# Mutating a nanobody against aminopeptidase N

The nanobody covers a patch of helices and adjoining loops on aminopeptidase N from Parendozoicomonas. This surface is rich in arginine, with leucines, tyrosines and histidines alongside. Arginine offers a binder more than a positive charge, since its long stem and flat tip also give other side chains something to lie against.

Target sequence, possibly a single domain of the enzyme: MKKDKQKVIGEELSDERLQSLLELEAEKGVDPDYFILMRAYRALRSHDFERFLTFFIEKGLKIDNKGPEGKTLAEEIAEHQHGEEYLTALQNVAA

Starting nanobody: QVQLQESGGGLVQPGGSLRLSCAASGTGSSIYAMGWYRQAPGKERELVASIYADGHTEYAESVEGRFTISRDNVKNTLYLQMNSLKPEDTAMYYCRDFLWDSWGQGTQVTVSS

Backbone model:
């Protein structure tokens, strides 16, 4: 019987791992809240992003700060083909 | 926790093609958001292509139209198809997992006549 190489297949990321993303330092010239939000959007599957957003909001970070192109993350995602679930997650925490 | 191993590099003539692979293994190794970086001698490592968790891709201007990033979630493998190679593409190519911030060891691509 072979031990599974992956400790976890399909398991959700830990709260600790999600919260660690809140400590990312923004690149020069990029709004700190936007940077963290964008990095999480890029790295996380939509259900993990939804959980991440609860920590993001609890920390007092803003979902509607603008990135270098003058758009919020929600505005950028609206142009992406597979961003609907992420956009819904953003809309749910804004309500 | 994620281990990454690149392969597929080599020596190729200008105008040629190569396909790089990056195999992911280890705990939590499903790859979702990954990128290919390259580093030429004496230069900083630069991002050349990325694929994100929602499936969208981005490319450095210098490689757009020539390189294609893709992933196979069943095999946990990231690919970089490199067409119309130029001498300035010569570099060590690395893959990176954006969630775990893991890097591979690199695979050398040399474009020379």
């Amino acid at each position: 019987m072979k031990k599974d190489k992956q400790k976890v297949i399909g398991e959700e990321l830990s709260d600790e791992r999600l919260q660690s993303l809140l400590e990312l330092e923004a690149e020069k010239g990029v709004d700190p809240d936007y940077f963290i939000l964008m990095r999480a959007y890029r790295a996380l599957r939509s259900h993990d992003f939804e959980r991440f957003l609860t920590f993001f909001i609890e920390k007092g970070l803003k979902i509607d700060n603008k990135g270098p192109e003058g758009k919020t993350l929600a505005e950028e995602i609206a142009e992406h083909q597979h961003g609907e679930e992420y956009l819904t997650a953003l809309q749910n925490v804004a309500a | 926790q994620v281990q990454l191993q690149e392969s597929g590099g080599g020596l190729v003539q200008p105008g040629g093609s190569l396909r790089l692979s990056c195999a992911a293994s280890g705990t939590g190794s499903s790859i979702y958001a990954m990128g290919w970086y390259r580093q030429a001698p004496g230069k900083e490592r630069e991002l050349v292509a990325s694929i994100y968790a929602d499936g969208h891709t981005e490319y450095a201007e210098s490689v757009e139209g020539r390189f294609t990033i893709s992933r196979d979630n069943v095999k946990n493998t990231l690919y970089l198809q490199m067409n119309s190679l130029k001498p300035e593409d010569t570099a060590m190519y690395y893959c990176r997992d954006f969630l775990w911030d893991s890097w591979g060891q690199g695979t050398q691509v040399t474009v020379s006549s």

Residues are numbered sequentially along each chain, not by an antibody scheme. All structures and outcomes here are computed predictions, plausible but never checked by measurement. Each mutant is made from and compared with the reference, the best design so far, which at first is the starting nanobody. CDR1, CDR2 and CDR3 are the binder's recognition loops.

## T27Q/H56Y/F98I

What happens when all three loops change at loosely engaged positions? Binder T27 in CDR1 has no steady contact, H56 in CDR2 grazes target Y41 and H80, and binder F98 in CDR3 just reaches target R39.

The mutant is predicted to bind more weakly than the reference. It cannot be placed reliably on the target, so there are no new contacts to interpret, and the loss cannot be assigned to any one mutation.

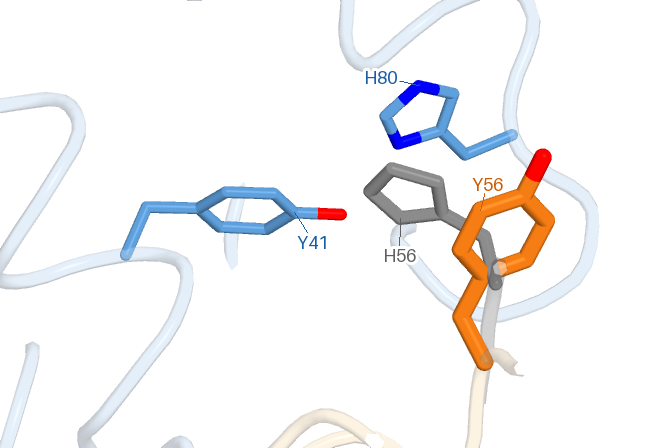
H56Y beside target Y41 and H80, with the old side chain in gray, the new one in orange and target residues in blue. These views use one predicted model apiece and draw its polar contacts as dashes; the text counts only contacts that most of the models share.

## Y52N/A53K/D54S

How does CDR2 respond to replacing three consecutive residues? Binder Y52 lies against target R42. Binder A53 forms a backbone-to-backbone hydrogen bond with that arginine and touches target L44. Binder D54 hydrogen-bonds to target Y41 and rests against it and target H82 and Y86.

This combination is predicted to bind more weakly, and its position on the target is uncertain. Losing an aromatic ring or bringing a long, positive lysine up to an arginine-rich surface could be responsible, but this mutant does not separate the effects.

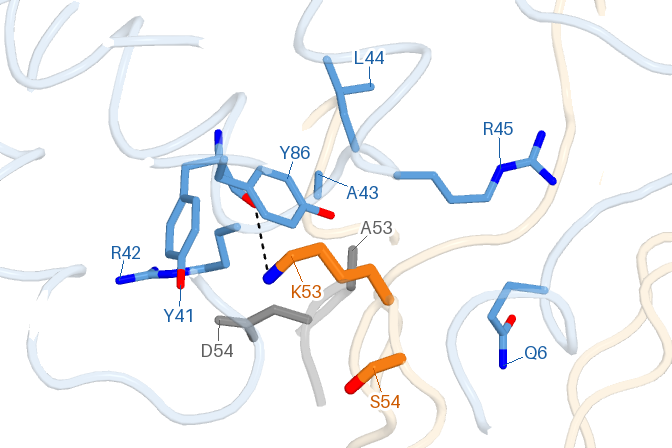
A53K and D54S with target residues including Y41, R42, L44 and Y86.

## A53S

What does an added hydroxyl do at binder A53, which touches target L44 and pairs its backbone with that of target R42?

With serine here, the nanobody is predicted to bind more weakly. No dependable bound arrangement emerges. Where two backbones meet so closely, there may be little room for an extra atom, and a hydroxyl probably suits the neighboring leucine less well than a methyl group does.

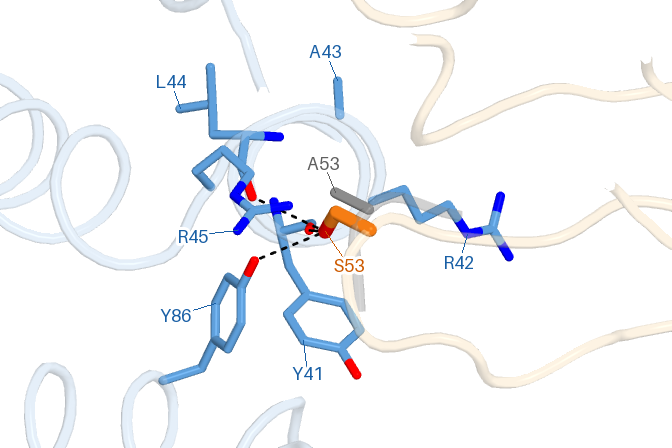
A53S with target residues Y41 through R45 and Y86.

## Y52W

Binder Y52 sets its ring against target R42, so how does the larger ring system of tryptophan compare?

Y52W is predicted to bind more weakly, with no well-defined placement. Both rings can interact favorably with arginine in general, which suggests that this site depends on tyrosine's particular size or its hydroxyl.

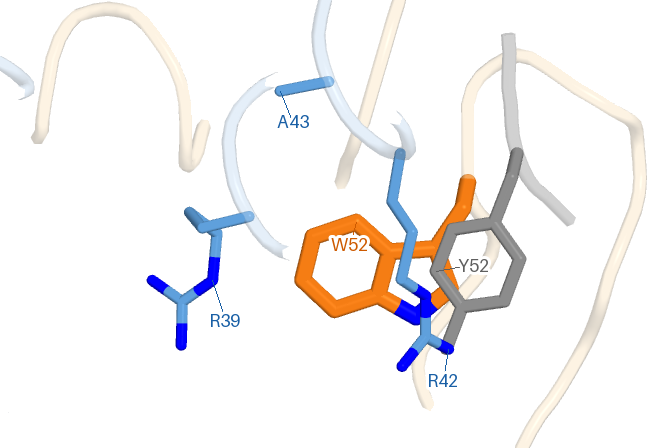
Y52W near target R39, R42 and A43.

## S29R/Y32N/F98L

What follows from adding a positive charge and removing two rings? Binder S29 has no lasting contact, Y32 lies along target R45 and hydrogen-bonds to it, and binder F98 brushes target R39.

Together the mutations give a design that is predicted to bind more weakly. Its contacts cannot be read with confidence. The shorter asparagine may lose the hold on target R45, and the new arginine may be repelled, but neither explanation is tested alone.

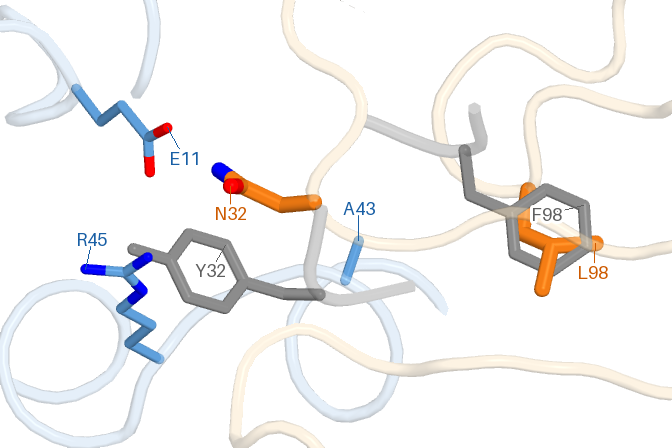
Y32N and F98L with target E11, A43 and R45.

## H56L

How does a branched, nonpolar leucine fare in place of binder H56, which only skims target Y41 and H80?

The leucine mutant is predicted to bind more weakly and does not settle into a clear position. A flat ring or a polar group may matter beside these target residues, and leucine supplies neither.

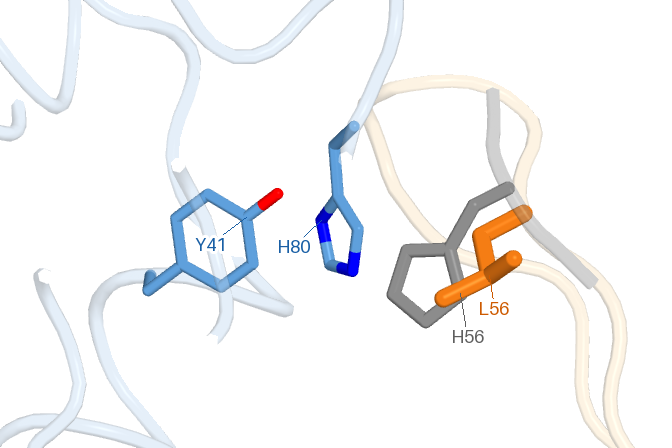
H56L alongside target Y41 and H80.

## S29A

Does it matter if binder S29, a CDR1 residue with no steady partner on the target, loses its hydroxyl?

It does: S29A is predicted to bind more weakly, and its placement is unreliable. The contacts do not explain this result, though an effect on the loop's shape is possible.

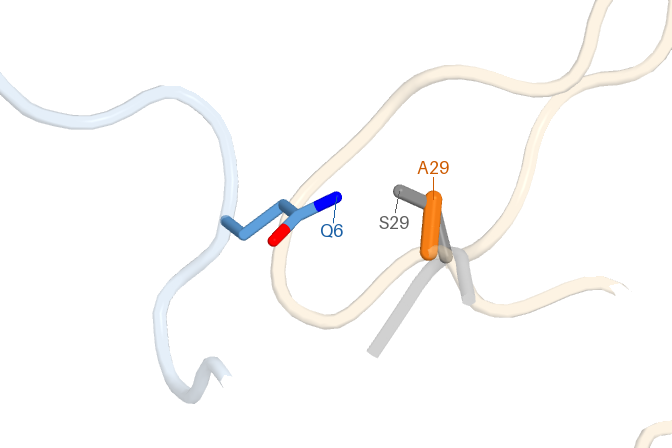
S29A, laid onto the reference's pose, with target Q6.

## Y52T

What if binder Y52 keeps a hydroxyl but gives up the ring that rests on target R42?

With threonine, the design is predicted to bind more weakly, again without a trustworthy bound structure. Threonine is probably too short to cover the arginine. Taken with the tryptophan mutant, this suggests that neither a hydroxyl nor aromatic character is enough without tyrosine's shape.

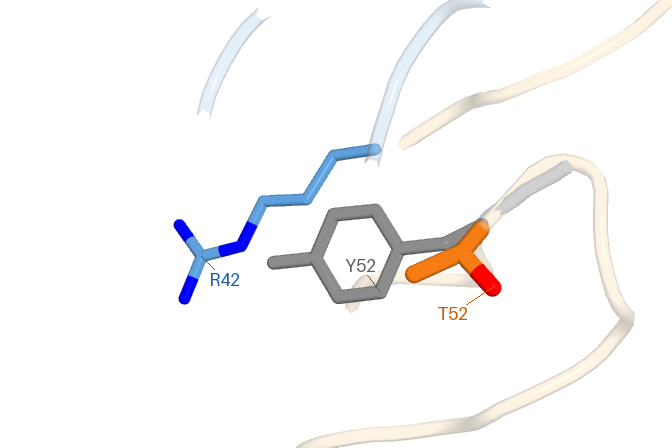
Y52T, superimposed on the reference's pose, with target R42.

## H56Y

What does tyrosine do on its own at binder H56, in light contact with target Y41 and H80?

This mutant is predicted to bind more tightly and becomes the reference, so H56Y is carried forward. Binder Y56 now rests against target H80. Elsewhere, binder Y52 gains contact with target Y41, and binder F98 with target R42. The larger ring probably spans a gap that histidine and leucine leave open. Since T27Q/H56Y/F98I contains the same mutation, its loss appears to involve one or both of the other changes.

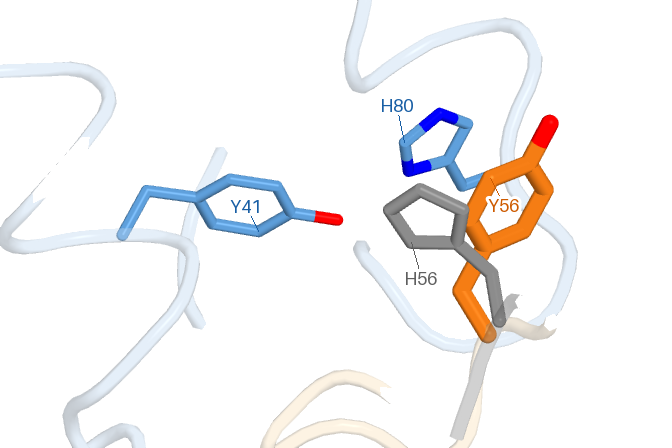
H56Y with target Y41 and H80.

## W100M

Binder W100 in CDR3 lies against target R17, so what is the effect of exchanging its rings for a flexible methionine?

The mutant is predicted to bind far more weakly than the reference, and no reliable complex is obtained. A flat aromatic face can stack on arginine's charged tip in a cation–π interaction. Methionine is hydrophobic too, but the lack of such a face is a likely cause.

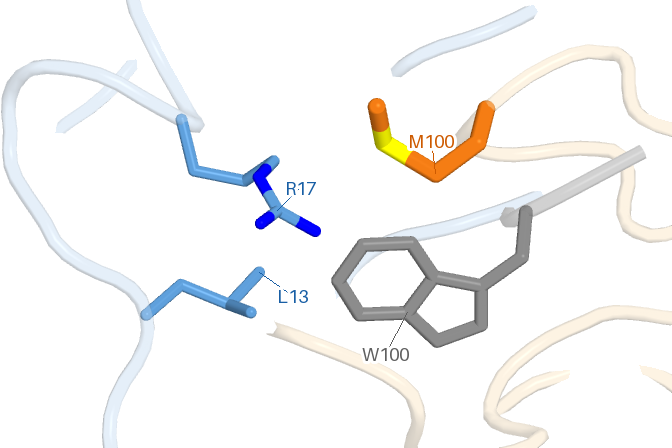
W100M near target L13 and R17.

## A33T

How does threonine compare with the small binder A33, which sits against target A43?

A33T is predicted to bind more weakly. Its position on the target is unresolved, but two alanines in contact imply a close approach that a branched side chain could obstruct.

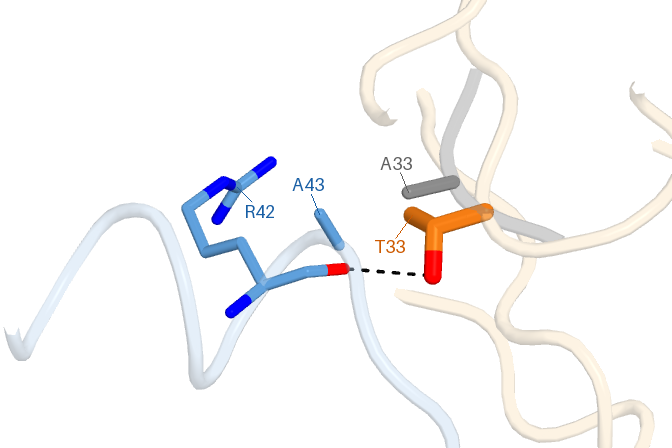
A33T beside target R42 and A43.

## D54S

What happens when serine alone replaces binder D54, which hydrogen-bonds to target Y41 and touches target Y41, H82 and Y86?

The design is predicted to bind far more tightly, and D54S joins H56Y in the reference. Binder S54 keeps the contacts with target H82 and Y86 but loses those with Y41, including the hydrogen bond. Binder Y52 now reaches target M38 and binder A53 meets target R45, while binder R96 comes near the like charge of target R42.

Partly burying aspartate's charge may cost more than its hydrogen bond repays, and a small neutral residue could let the loop sit closer. The result also points to Y52N, A53K or both as the likely trouble in Y52N/A53K/D54S, although that mutant lacks H56Y.

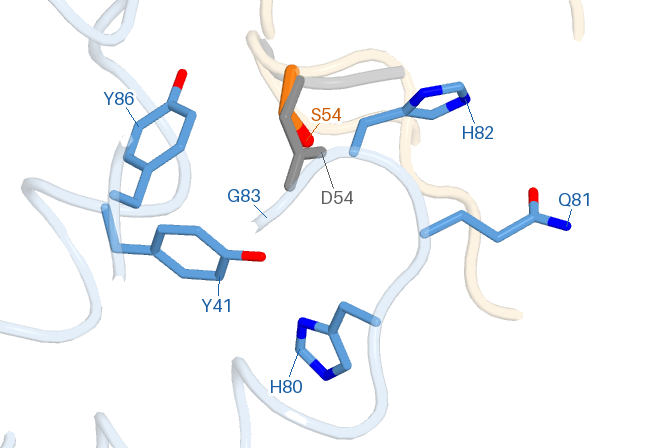
D54S with target Y41, H80 through G83, and Y86.

## L99N

What does a polar side chain of similar size do at binder L99, which contacts target L13 and A43?

With asparagine, the nanobody is predicted to bind far more weakly. Binder N99 still touches target A43 and makes a backbone hydrogen bond to target R17, but the contact with target L13 is gone. Binder R96 also no longer sits close to target R42. Losing the hydrophobic fit between the leucines apparently outweighs both the hydrogen bond and any relief from repulsion.

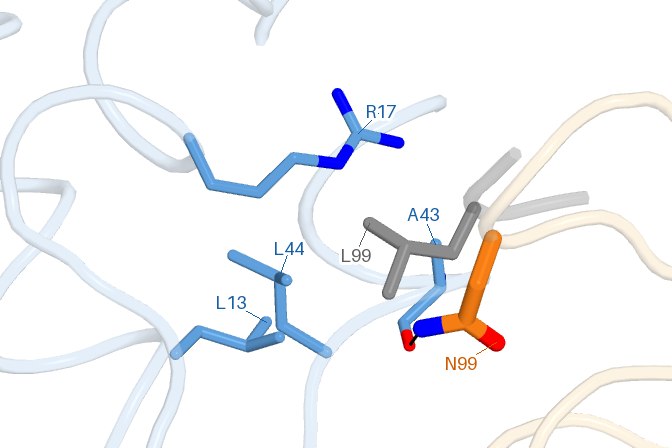
L99N among target L13, R17, A43 and L44.

## G28F

Binder G28 in CDR1 only just reaches target E11, so what difference does a bulky phenylalanine make?

The mutant is predicted to bind about as tightly as the reference, and G28F is not carried forward. Binder F28 makes the same glancing contact with target E11. This position probably lies at the rim, where a ring has room but little to rest on.

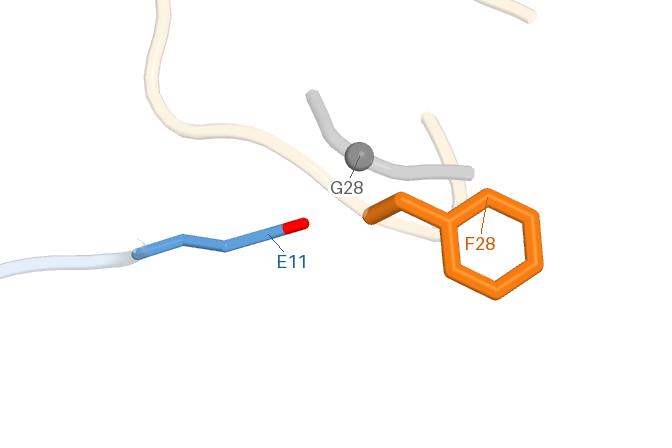
G28F with target E11.

## S54V

How does nonpolar valine compare with binder S54 against target H82 and Y86?

S54V is predicted to bind far more weakly, so serine stays. Valine touches the same target residues, binder F98 gains a backbone hydrogen bond to target R39, and binder R96 is no longer near target R42. These contacts do not account for the loss. Considering aspartate, serine and valine together, the site seems to prefer something small, polar and uncharged.

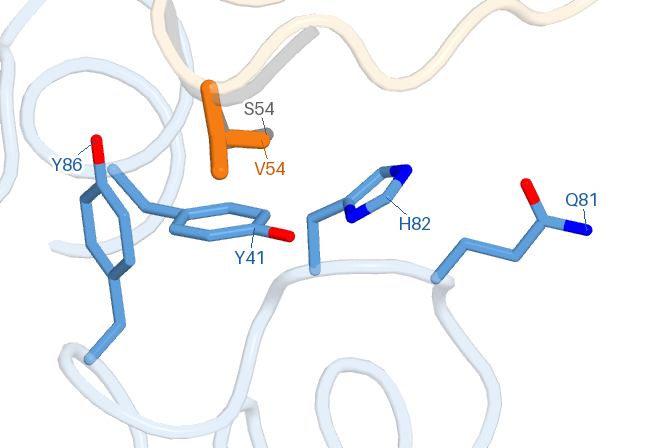
S54V with target Y41, Q81, H82 and Y86.

## Y32Q/F98Y/W100F

What comes of changing three aromatic residues that each face an arginine? Binder Y32 touches and hydrogen-bonds to target R45, binder F98 rests on target R42, and binder W100 lies against target R17.

The combination is predicted to bind more tightly and becomes the reference. Binder Q32 stays against target R45 without the hydrogen bond, while binder Y98 and F100 keep their respective arginine partners. Unlike methionine, phenylalanine preserves an aromatic face at position 100, which may be why it is tolerated. The contacts show no clear source for the gain, and no single mutation can take the credit.

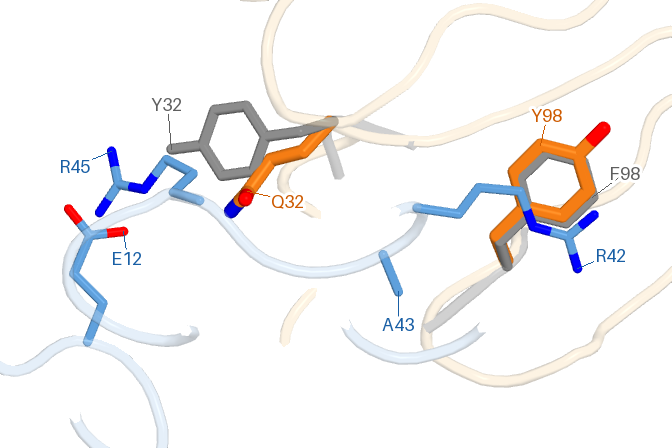
Y32Q and F98Y with target E12, R42, A43 and R45.

## Y32Q/D54S/H56Y/F98Y/W100F

The best design overall carries these five mutations. It is predicted to bind far more tightly than the starting nanobody, and its interface is modelled with confidence.

Final nanobody: QVQLQESGGGLVQPGGSLRLSCAASGTGSSIQAMGWYRQAPGKERELVASIYASGYTEYAESVEGRFTISRDNVKNTLYLQMNSLKPEDTAMYYCRDYLFDSWGQGTQVTVSS

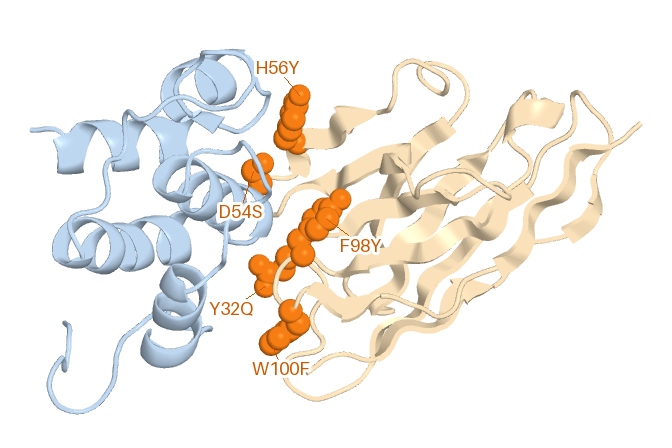
The final complex, with the target in pale blue, the binder in pale orange and the side chains that differ from the start as orange spheres.

## What this target wants from a binder

The predictions favor a CDR2 with small residues between two tyrosines. Binder Y52 covers target M38, Y41 and R42, and binder Y56 meets target H80. Between them, alanine at 53 suits the backbone pairing with target R42, and serine at 54 suits target H82 and Y86 better than aspartate or valine.

In CDR3, they favor hydrophobic leucine at 99 against target L13, with aromatic rings at 98 and 100 against target R42 and R17, though position 98 is never varied alone. In CDR1, alanine at 33 fits against target A43, and glutamine at 32 serves beside target R45, at least together with F98Y/W100F.

The changes to avoid, by these predictions, are enlarging binder A33 or A53, replacing Y52, putting nonaromatic residues at 56 or 100, making 99 polar and removing the hydroxyl of S29. Despite the target's many arginines, close fit appears to be a better guide than individual hydrogen bonds or charge pairs: the best design gives up hydrogen bonds to target Y41 and R45 and tolerates binder R96 near target R39 and R42.